# Antibody variants against molybdopterin synthase sulfur carrier subunit

Target, from Pseudomonadota: MKVSVRLFGALSEYADPPQLELEVADGARIAEVRAGLRERLLATSPGFKEGLLRVSAFADSRRVLRDEDPVPGDGQLAILPPVSGG

Starting antibody Fv: VH: QVQLVQSGAEVKKPGSSVKVSCKASGGSSGYGSIHWVRQAPGQGLEWMGIIITPVGTAYYNQRFKGRVTITADESTSTAYMELSSLRSEDTAVYYCARRNPSDIFNYGFAVWGQGTLVTVSS VL: DIVMTQTPLSLSVTPGQPASISCRSSQSLLEALNMNSLHWYLQKPGQSPQLLIYEATNRASGVPDRFSGSGSGTDFTLKISRVEAEDVGVYYCMQRYQHPTTFGQGTKLEIK

Modelled complex:
């Protein structure tokens, strides 16, 4: 299935427009999307820092998703980095 | 506050090149990705391209067919836009612009340079 | 390219009266989190553009509450509840959904 991931905050500096399409298996979990996103960003952005991706949260239009959660049926995801002290 | 300050106006002959600078100053660290937008006299806004600062990758509007080159120097917080093979229709005000990276949901161009007039005439 | 179409191209408004500007995109701008990649700018005479509305409905910092944005997908509206003399200029919508980023052709607002 195709998944669209909108990149927010500091992650948005790795693509323009700030979203990426990924292919994942039907029935995939968010963990597989995180792994696919990591692979894509390492391949296209040599200076990419993986630590940001590891601490960032996926969400759909309703809630924050955990790595064990299923990919939403519409394939529409956002990834949000933590907002550290202002 | 982040400010974008551009180089001064230029007068160029057809067939030459122009390089406009955009220096980020003020505010917190980093200047973020820089977009370039131009506006011909009495006309609307036209996006030219972007430089993505984390990797230095640039993307261009294909309407310029390789005539535009966008670069950045992180040590001076300055982005550059070079337009080659100038024609009279390239006469325009050239703007640099960026989003506010601390506003994670705002992808609008919240900060604009003052504009640089480039006049191409023989 | 995504074509952005503004209507009207010109408005003449009596001060204190409302104004409404339409922006239509040639394809949906709807993104994740029910956000739309649509932004509104005002360019006052002799000035750089300034951001008014981001993500279709959110006022940028310092923008008066008489400005509001609405719409989703392909149809968007900018409204000014009570036009003031300082609102004179050209209004642009912009999409950042895909490359190239494109603007509407602009709507010139004048005081009658």
């Amino acid at each position: 299935m195709k998944v669209s991931v909108r990149l927010f905050g500091a992650l948005s500096e790795y693509a323009d427009p700030p979203q990426l399409e990924l292919e994942v298996a039907d029935g995939a979990r968010i963990a597989e999307v995180r792994a696919g996103l990591r692979e894509r960003l390492l391949a296209t952005s040599p200076g990419f820092k993986e630590g940001l991706l590891r601490v960032s949260a996926f969400a759909d239009s309703r809630r924050v998703l955990r790595d064990e959660d299923p990919v939403p049926g519409d394939g529409q995801l956002a990834i949000l980095p933590p907002v550290s002290g202002g | 506050q982040v400010q974008l300050v551009q180089s001064g106006a230029e007068v160029k002959k057809p067939g030459s090149s122009v390089k406009v600078s955009c220096k980020a100053s003020g505010g917190s660290s980093g200047y973020g990705s820089i977009h370039w937008v131009r506006q011909a006299p009495g006309q609307g806004l036209e996006w030219m391209g972007i430089i993505i600062t984390p990797v230095g990758t640039a993307y261009y509007n294909q309407r310029f067919k390789g005539r535009v080159t966008i670069t950045a120097d992180e040590s001076t917080s300055t982005a550059y836009m070079e337009l080659s093979s100038l024609r009279s229709e390239d006469t325009a005000v050239y703007y640099c612009a960026r989003r506010n990276p601390s506003d994670i949901f705002n992808y609008g161009f919240a900060v604009w340079g003052q504009g640089t007039l480039v006049t191409v005439s023989s | 390219d995504i074509v952005m179409t503004q209507t009207p191209l010109s408005l003449s408004v009596t001060p204190g009266q409302p104004a409404s500007i339409s922006c239509r995109s040639s394809q949906s701008l709807l993104e994740a989190l029910n956000m739309n990649s649509l932004h509104w700018y005002l360019q006052k005479p002799g000035q750089s553009p300034q951001l008014l509305i981001y993500e279709a409905t959110n006022r940028a910092s310092g923008v008066p509450d008489r400005f509001s944005g609405s719409g989703s997908g392909t149809d968007f509206t900018l409204k000014i509840s009570r036009v003031e003399a300082e609102d004179v200029g050209v209004y642009y919508c912009m999409q950042r959904y895909q490359h190239p980023t494109t603007f509407g052709q602009g709507t010139k607002l004048e005081i009658k």

The site centers on the target's Arg6 to Pro18 stretch, which runs from a strand through a short helix into a loop. Strand residues Ala78 and Leu80 extend the surface near Phe8.

Antibody residues are marked heavy or light, and all others belong to the target. Numbering is sequential along each chain. All structures and effects come from computation, with no experimental measurement.

## Variant 1

Light Arg96 to Trp replaces a CDR-L3 residue that forms a salt bridge with Asp16. Predicted binding is weaker, so the starting sequence remains the working design. The variant cannot be placed reliably on the target, leaving the lost charge pair only a possible cause.

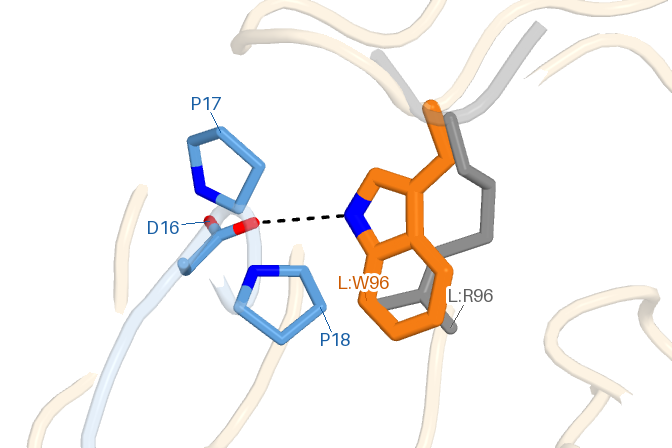
Light Arg96 to Trp, with the old side chain gray, the new one orange, and target Asp16, Pro17 and Pro18 blue. Here and below, any dashes link polar atoms that lie close in one sampled model; a bond that most other predictions lack is treated as absent in the text.

## Variant 2

Light Arg96 to Ser exchanges the same partner of Asp16 for a small polar residue. The predicted effect is negative, and arginine stays. Again no dependable pose emerges, though serine may be too short to replace arginine's contact.

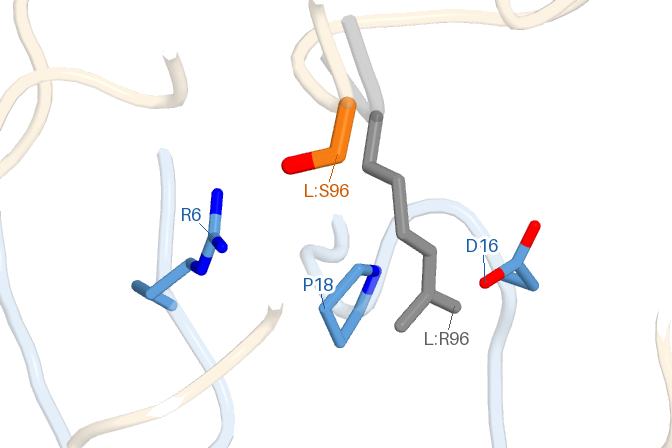
Light Arg96 to Ser, with target Arg6, Asp16 and Pro18.

## Variant 3

Light Glu31 to Tyr changes a CDR-L1 residue that lies against Arg6 and forms a salt bridge with it. The substitution is predicted to be beneficial and enters the working design. Tyrosine rests against Arg6 and hydrogen bonds to it, while heavy Tyr107 shifts its hydrogen bond from the backbone of Leu7 to that of Gly9. A broad ring may suit arginine's flat guanidinium group better here than an opposite charge does.

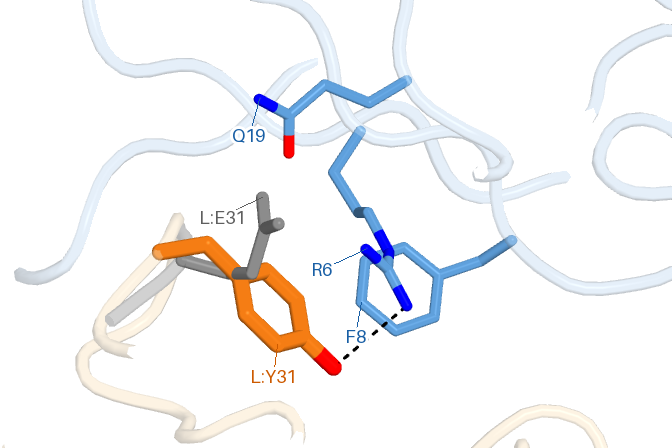
Light Glu31 to Tyr, with target Arg6, Phe8 and Gln19.

## Variant 4

Heavy Tyr107 to His alters a CDR-H3 residue that contacts Phe8, Ser12 and Pro18 and hydrogen bonds to Ser12 and the Gly9 backbone. Predicted binding is stronger, and histidine is carried forward. It sits among Arg6, Phe8 and Pro18 and bonds to the Leu7 backbone, while heavy Arg99 gains packing against Gly9 and Glu13. The smaller ring probably lets the loop settle closer.

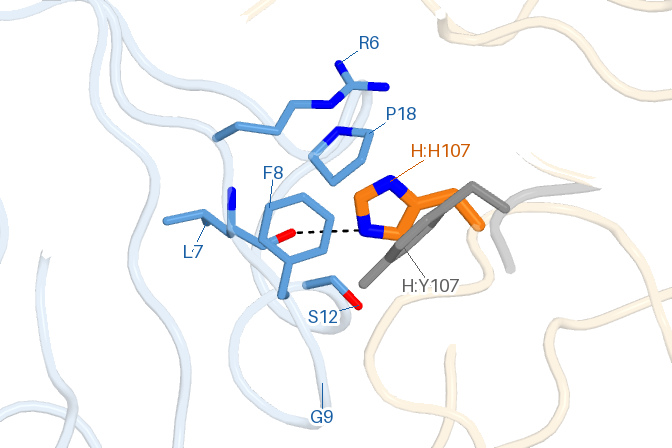
Heavy Tyr107 to His, with target Arg6 through Gly9, Ser12 and Pro18.

## Variant 5

Light Arg96 to Trp is tried in the updated working design, where arginine pairs with Asp16, touches Pro18 and bonds through its own backbone to Arg6. It is predicted to impair binding and is dropped. Tryptophan hydrogen bonds to Asp16 and covers Asp16 through Pro18, but the salt bridge and Arg6 bond disappear, as does a bond from heavy Ser33 to Glu13. Here the losses apparently outweigh the added packing.

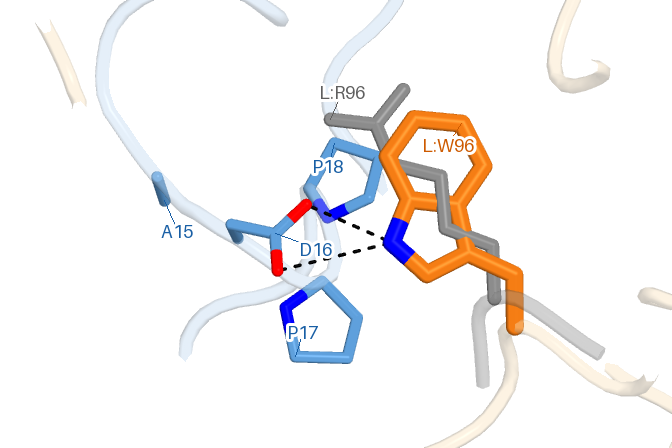
Light Arg96 to Trp, with target Ala15 through Pro18.

## Variant 6

Heavy Gly32 to Asn adds a side chain where CDR-H1 only grazes Glu13. The change is predicted to be neutral and is not kept. Asparagine stays just as peripheral, suggesting that its amide finds no useful partner.

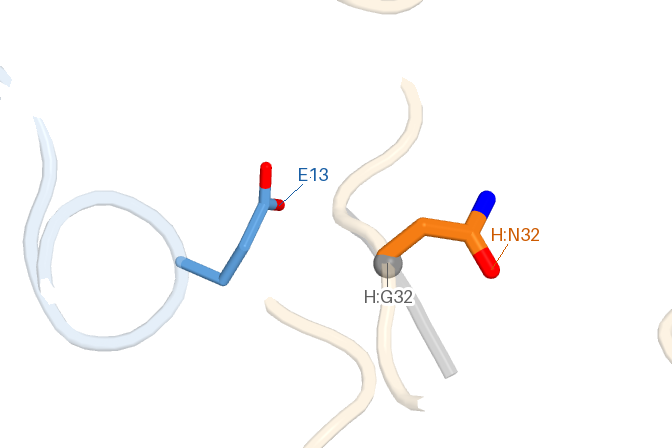
Heavy Gly32 to Asn, with target Glu13.

## Variant 7

Light His99 to Ala removes a CDR-L3 ring that contacts Asp16 and Pro17 and hydrogen bonds to Asp16's side chain and backbone. It is predicted to be tolerated, without gain, so the working design is unchanged. Alanine scarcely reaches either residue, implying that histidine's bonds bring little net benefit.

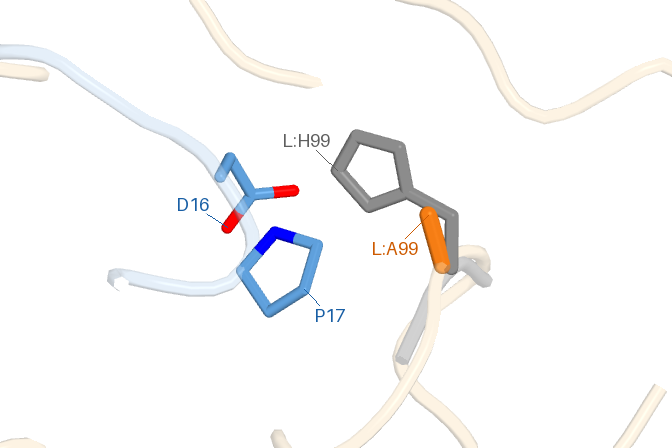
Light His99 to Ala, with target Asp16 and Pro17.

## Variant 8

Heavy Gly30 to Ser changes a CDR-H1 position with no persistent target contact. Predicted binding is essentially unchanged, and glycine stays. Some CDR-H2 contacts shift, but serine does not engage the target either, which likely explains the result.

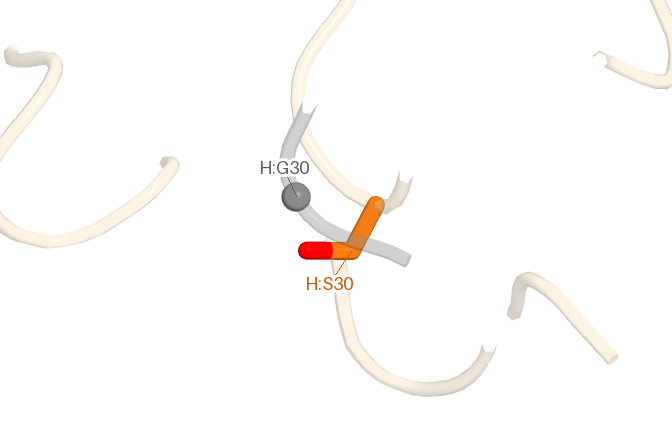
Heavy Gly30 to Ser, with no target residue near enough to show.

## Variant 9

Heavy Arg98 to Gln removes a CDR-H3 charge in marginal contact with Glu13. The predicted effect is strongly negative, and arginine is retained. Glutamine makes no lasting target contact, and neighboring heavy Arg99 loses its packing against Glu13. These small changes hardly explain so large an effect, but heavy Arg98 may attract Glu13 at a distance or support the loop's shape.

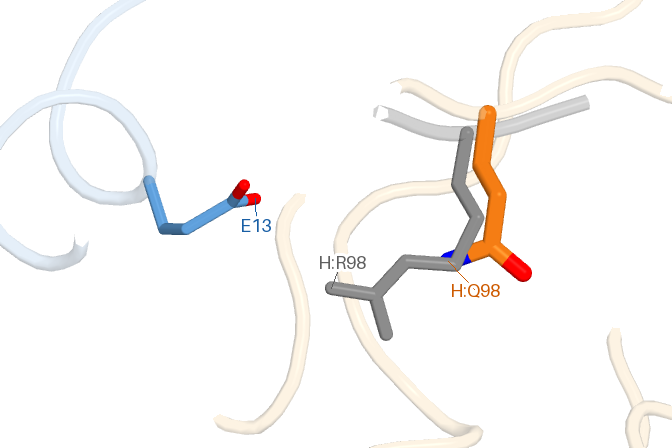
Heavy Arg98 to Gln, with target Glu13.

## Variant 10

Light His99 to Ser puts a small hydroxyl side chain in place of the ring that bonds to Asp16 and touches Pro17. It is predicted to be advantageous and joins the working design. Serine only brushes those residues, so its own contacts do not explain why it differs from alanine. The benefit may be indirect: heavy Arg99 gains a hydrogen bond to Ser12, and light Leu33 gains contact with Ala59 and Asp60.

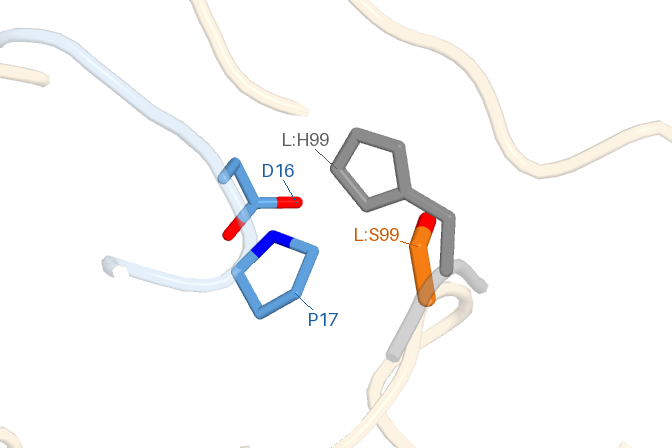
Light His99 to Ser, with target Asp16 and Pro17.

## Variant 11

Heavy His107 to Tyr restores the starting residue where histidine contacts Arg6, Phe8 and Pro18 and bonds to the Leu7 backbone. Predicted binding is much weaker, so histidine stays. Tyrosine bonds to the Leu7 and Gly9 backbones and touches Ser12, but leaves Arg6. Heavy Ser33 also loses hydrogen bonds with Glu13, and heavy Ile52 loses contact with Tyr14, suggesting that the larger ring disturbs the neighboring loops' fit.

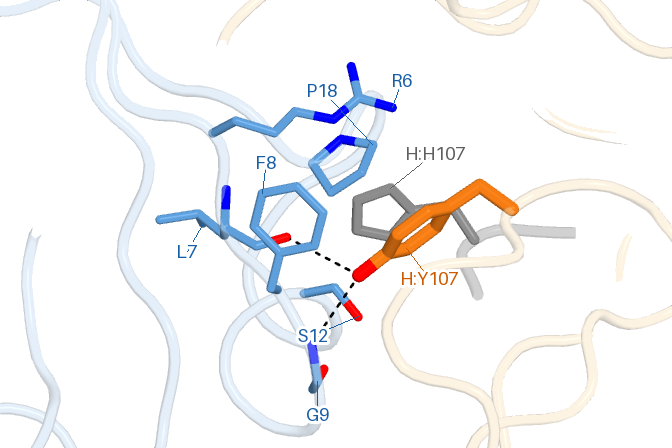
Heavy His107 to Tyr, with target Arg6 through Gly9, Ser12 and Pro18.

## Variant 12

Light Arg96 to Lys keeps the charge of a residue that engages Arg6, Asp16 and Pro18. It is predicted to be deleterious and is set aside. Lysine preserves the Asp16 salt bridge and the backbone bond to Arg6, but no longer touches Pro18, and heavy His107 loses contact with Arg6. Charge alone seems insufficient here.

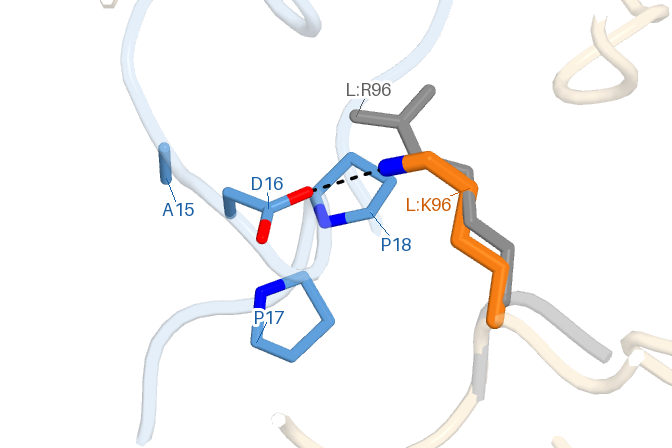
Light Arg96 to Lys, with target Ala15 through Pro18.

## Variant 13

Light Ala32 to Ser adds a hydroxyl to a CDR-L1 residue nestled against Leu77 and Ala78. The change is predicted to be damaging, and alanine remains. Serine makes only glancing contact with Ser4, Arg6, Gln76 and Leu77. A polar group is probably costly to bury against this strand without a hydrogen bond partner.

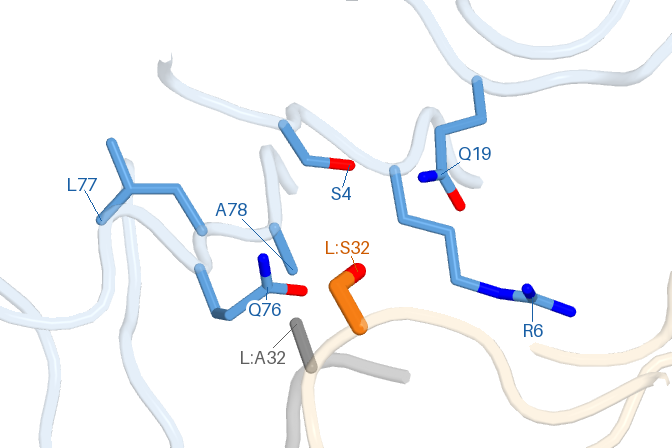
Light Ala32 to Ser, with target Ser4, Arg6, Gln19 and Gln76 through Ala78.

## Variant 14

Heavy Ile52 to Leu and light Arg96 to Trp are made together. The CDR-H2 isoleucine lies against Tyr14 and Ala15, while the arginine engages Arg6, Asp16 and Pro18. The pair is predicted to improve binding, and both enter the working design.

Leucine keeps only the Ala15 contact. Tryptophan covers Asp16 through Pro18, hydrogen bonds to Asp16 and, unlike in variant 5, retains the backbone bond to Arg6. Heavy Pro54 gains contacts with Glu13 and Ser45, and heavy Tyr59 with Asp16. CDR-H2 may adjust in a way that accommodates the indole. However, leucine is never tested alone and light Ser99 has also arrived since variant 5, so neither substitution can take the credit.

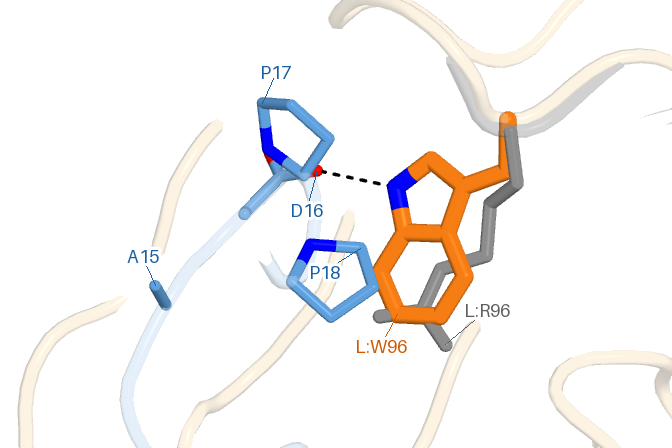
Light Arg96 to Trp, with target Ala15 through Pro18.

## Variant 15

Heavy Arg99 to His changes a CDR-H3 residue that forms a salt bridge with Glu13 and hydrogen bonds to Ser12 and the Gly9 backbone. It is predicted to be severely damaging, and arginine stays. The variant's placement is uncertain, but a shorter, mostly uncharged histidine is unlikely to span the same partners.

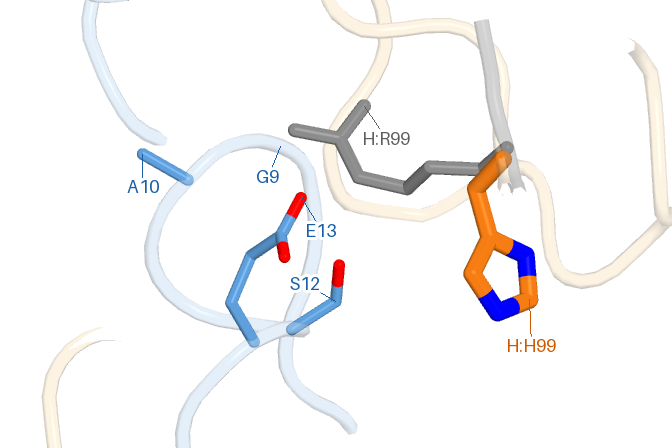
Heavy Arg99 to His, overlaid on the earlier design's pose, with target Gly9, Ala10, Ser12 and Glu13.

## Variant 16

Light Gln98 to Leu alters a CDR-L3 residue that only skims Pro17. The predicted effect is neutral, and glutamine is kept. Leucine's contact is equally faint, suggesting that this position lies too near the rim to add useful packing.

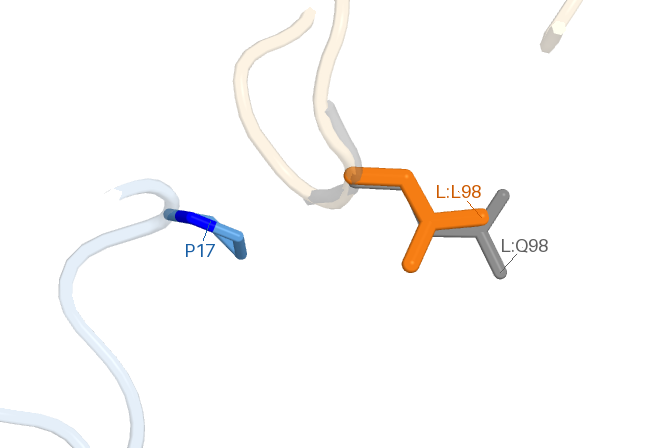
Light Gln98 to Leu, with target Pro17.

## The resulting design

Variant 14 is the best overall, with predicted binding far stronger than at the start. It carries heavy Leu52 and His107, and light Tyr31, Trp96 and Ser99.

Final sequence: VH: QVQLVQSGAEVKKPGSSVKVSCKASGGSSGYGSIHWVRQAPGQGLEWMGIILTPVGTAYYNQRFKGRVTITADESTSTAYMELSSLRSEDTAVYYCARRNPSDIFNHGFAVWGQGTLVTVSS VL: DIVMTQTPLSLSVTPGQPASISCRSSQSLLYALNMNSLHWYLQKPGQSPQLLIYEATNRASGVPDRFSGSGSGTDFTLKISRVEAEDVGVYYCMQWYQSPTTFGQGTKLEIK

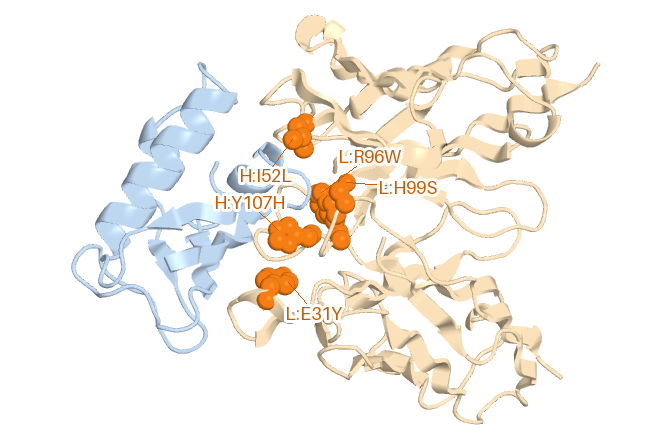
The final complex, with the target pale blue, the antibody pale orange, and side chains that differ from the start as orange spheres.

## What the target wants

The predictions favor arginines at heavy 98 and 99, both paired with Glu13 in the final model. They prefer histidine to the bulkier tyrosine at heavy 107, and tyrosine to glutamate at light 31, beside Arg6. Nonpolar residues cover the surface around Phe8 and Ala78: heavy Phe105 and light Ala32, Leu33 and Met35, of which only the alanine is tested.

Along Asp16 to Pro18, the models favor a large residue at light 96 that combines packing with polar bonds. Tryptophan surpasses arginine only in the design that also has heavy Leu52 and light Ser99, where that serine bonds to Asp16 too.

The predictions argue against removing either of those heavy arginines, shortening light 96 to serine or lysine, or adding a hydroxyl at light 32. The peripheral substitutions tried at heavy 30, heavy 32 and light 98 offer no predicted gain.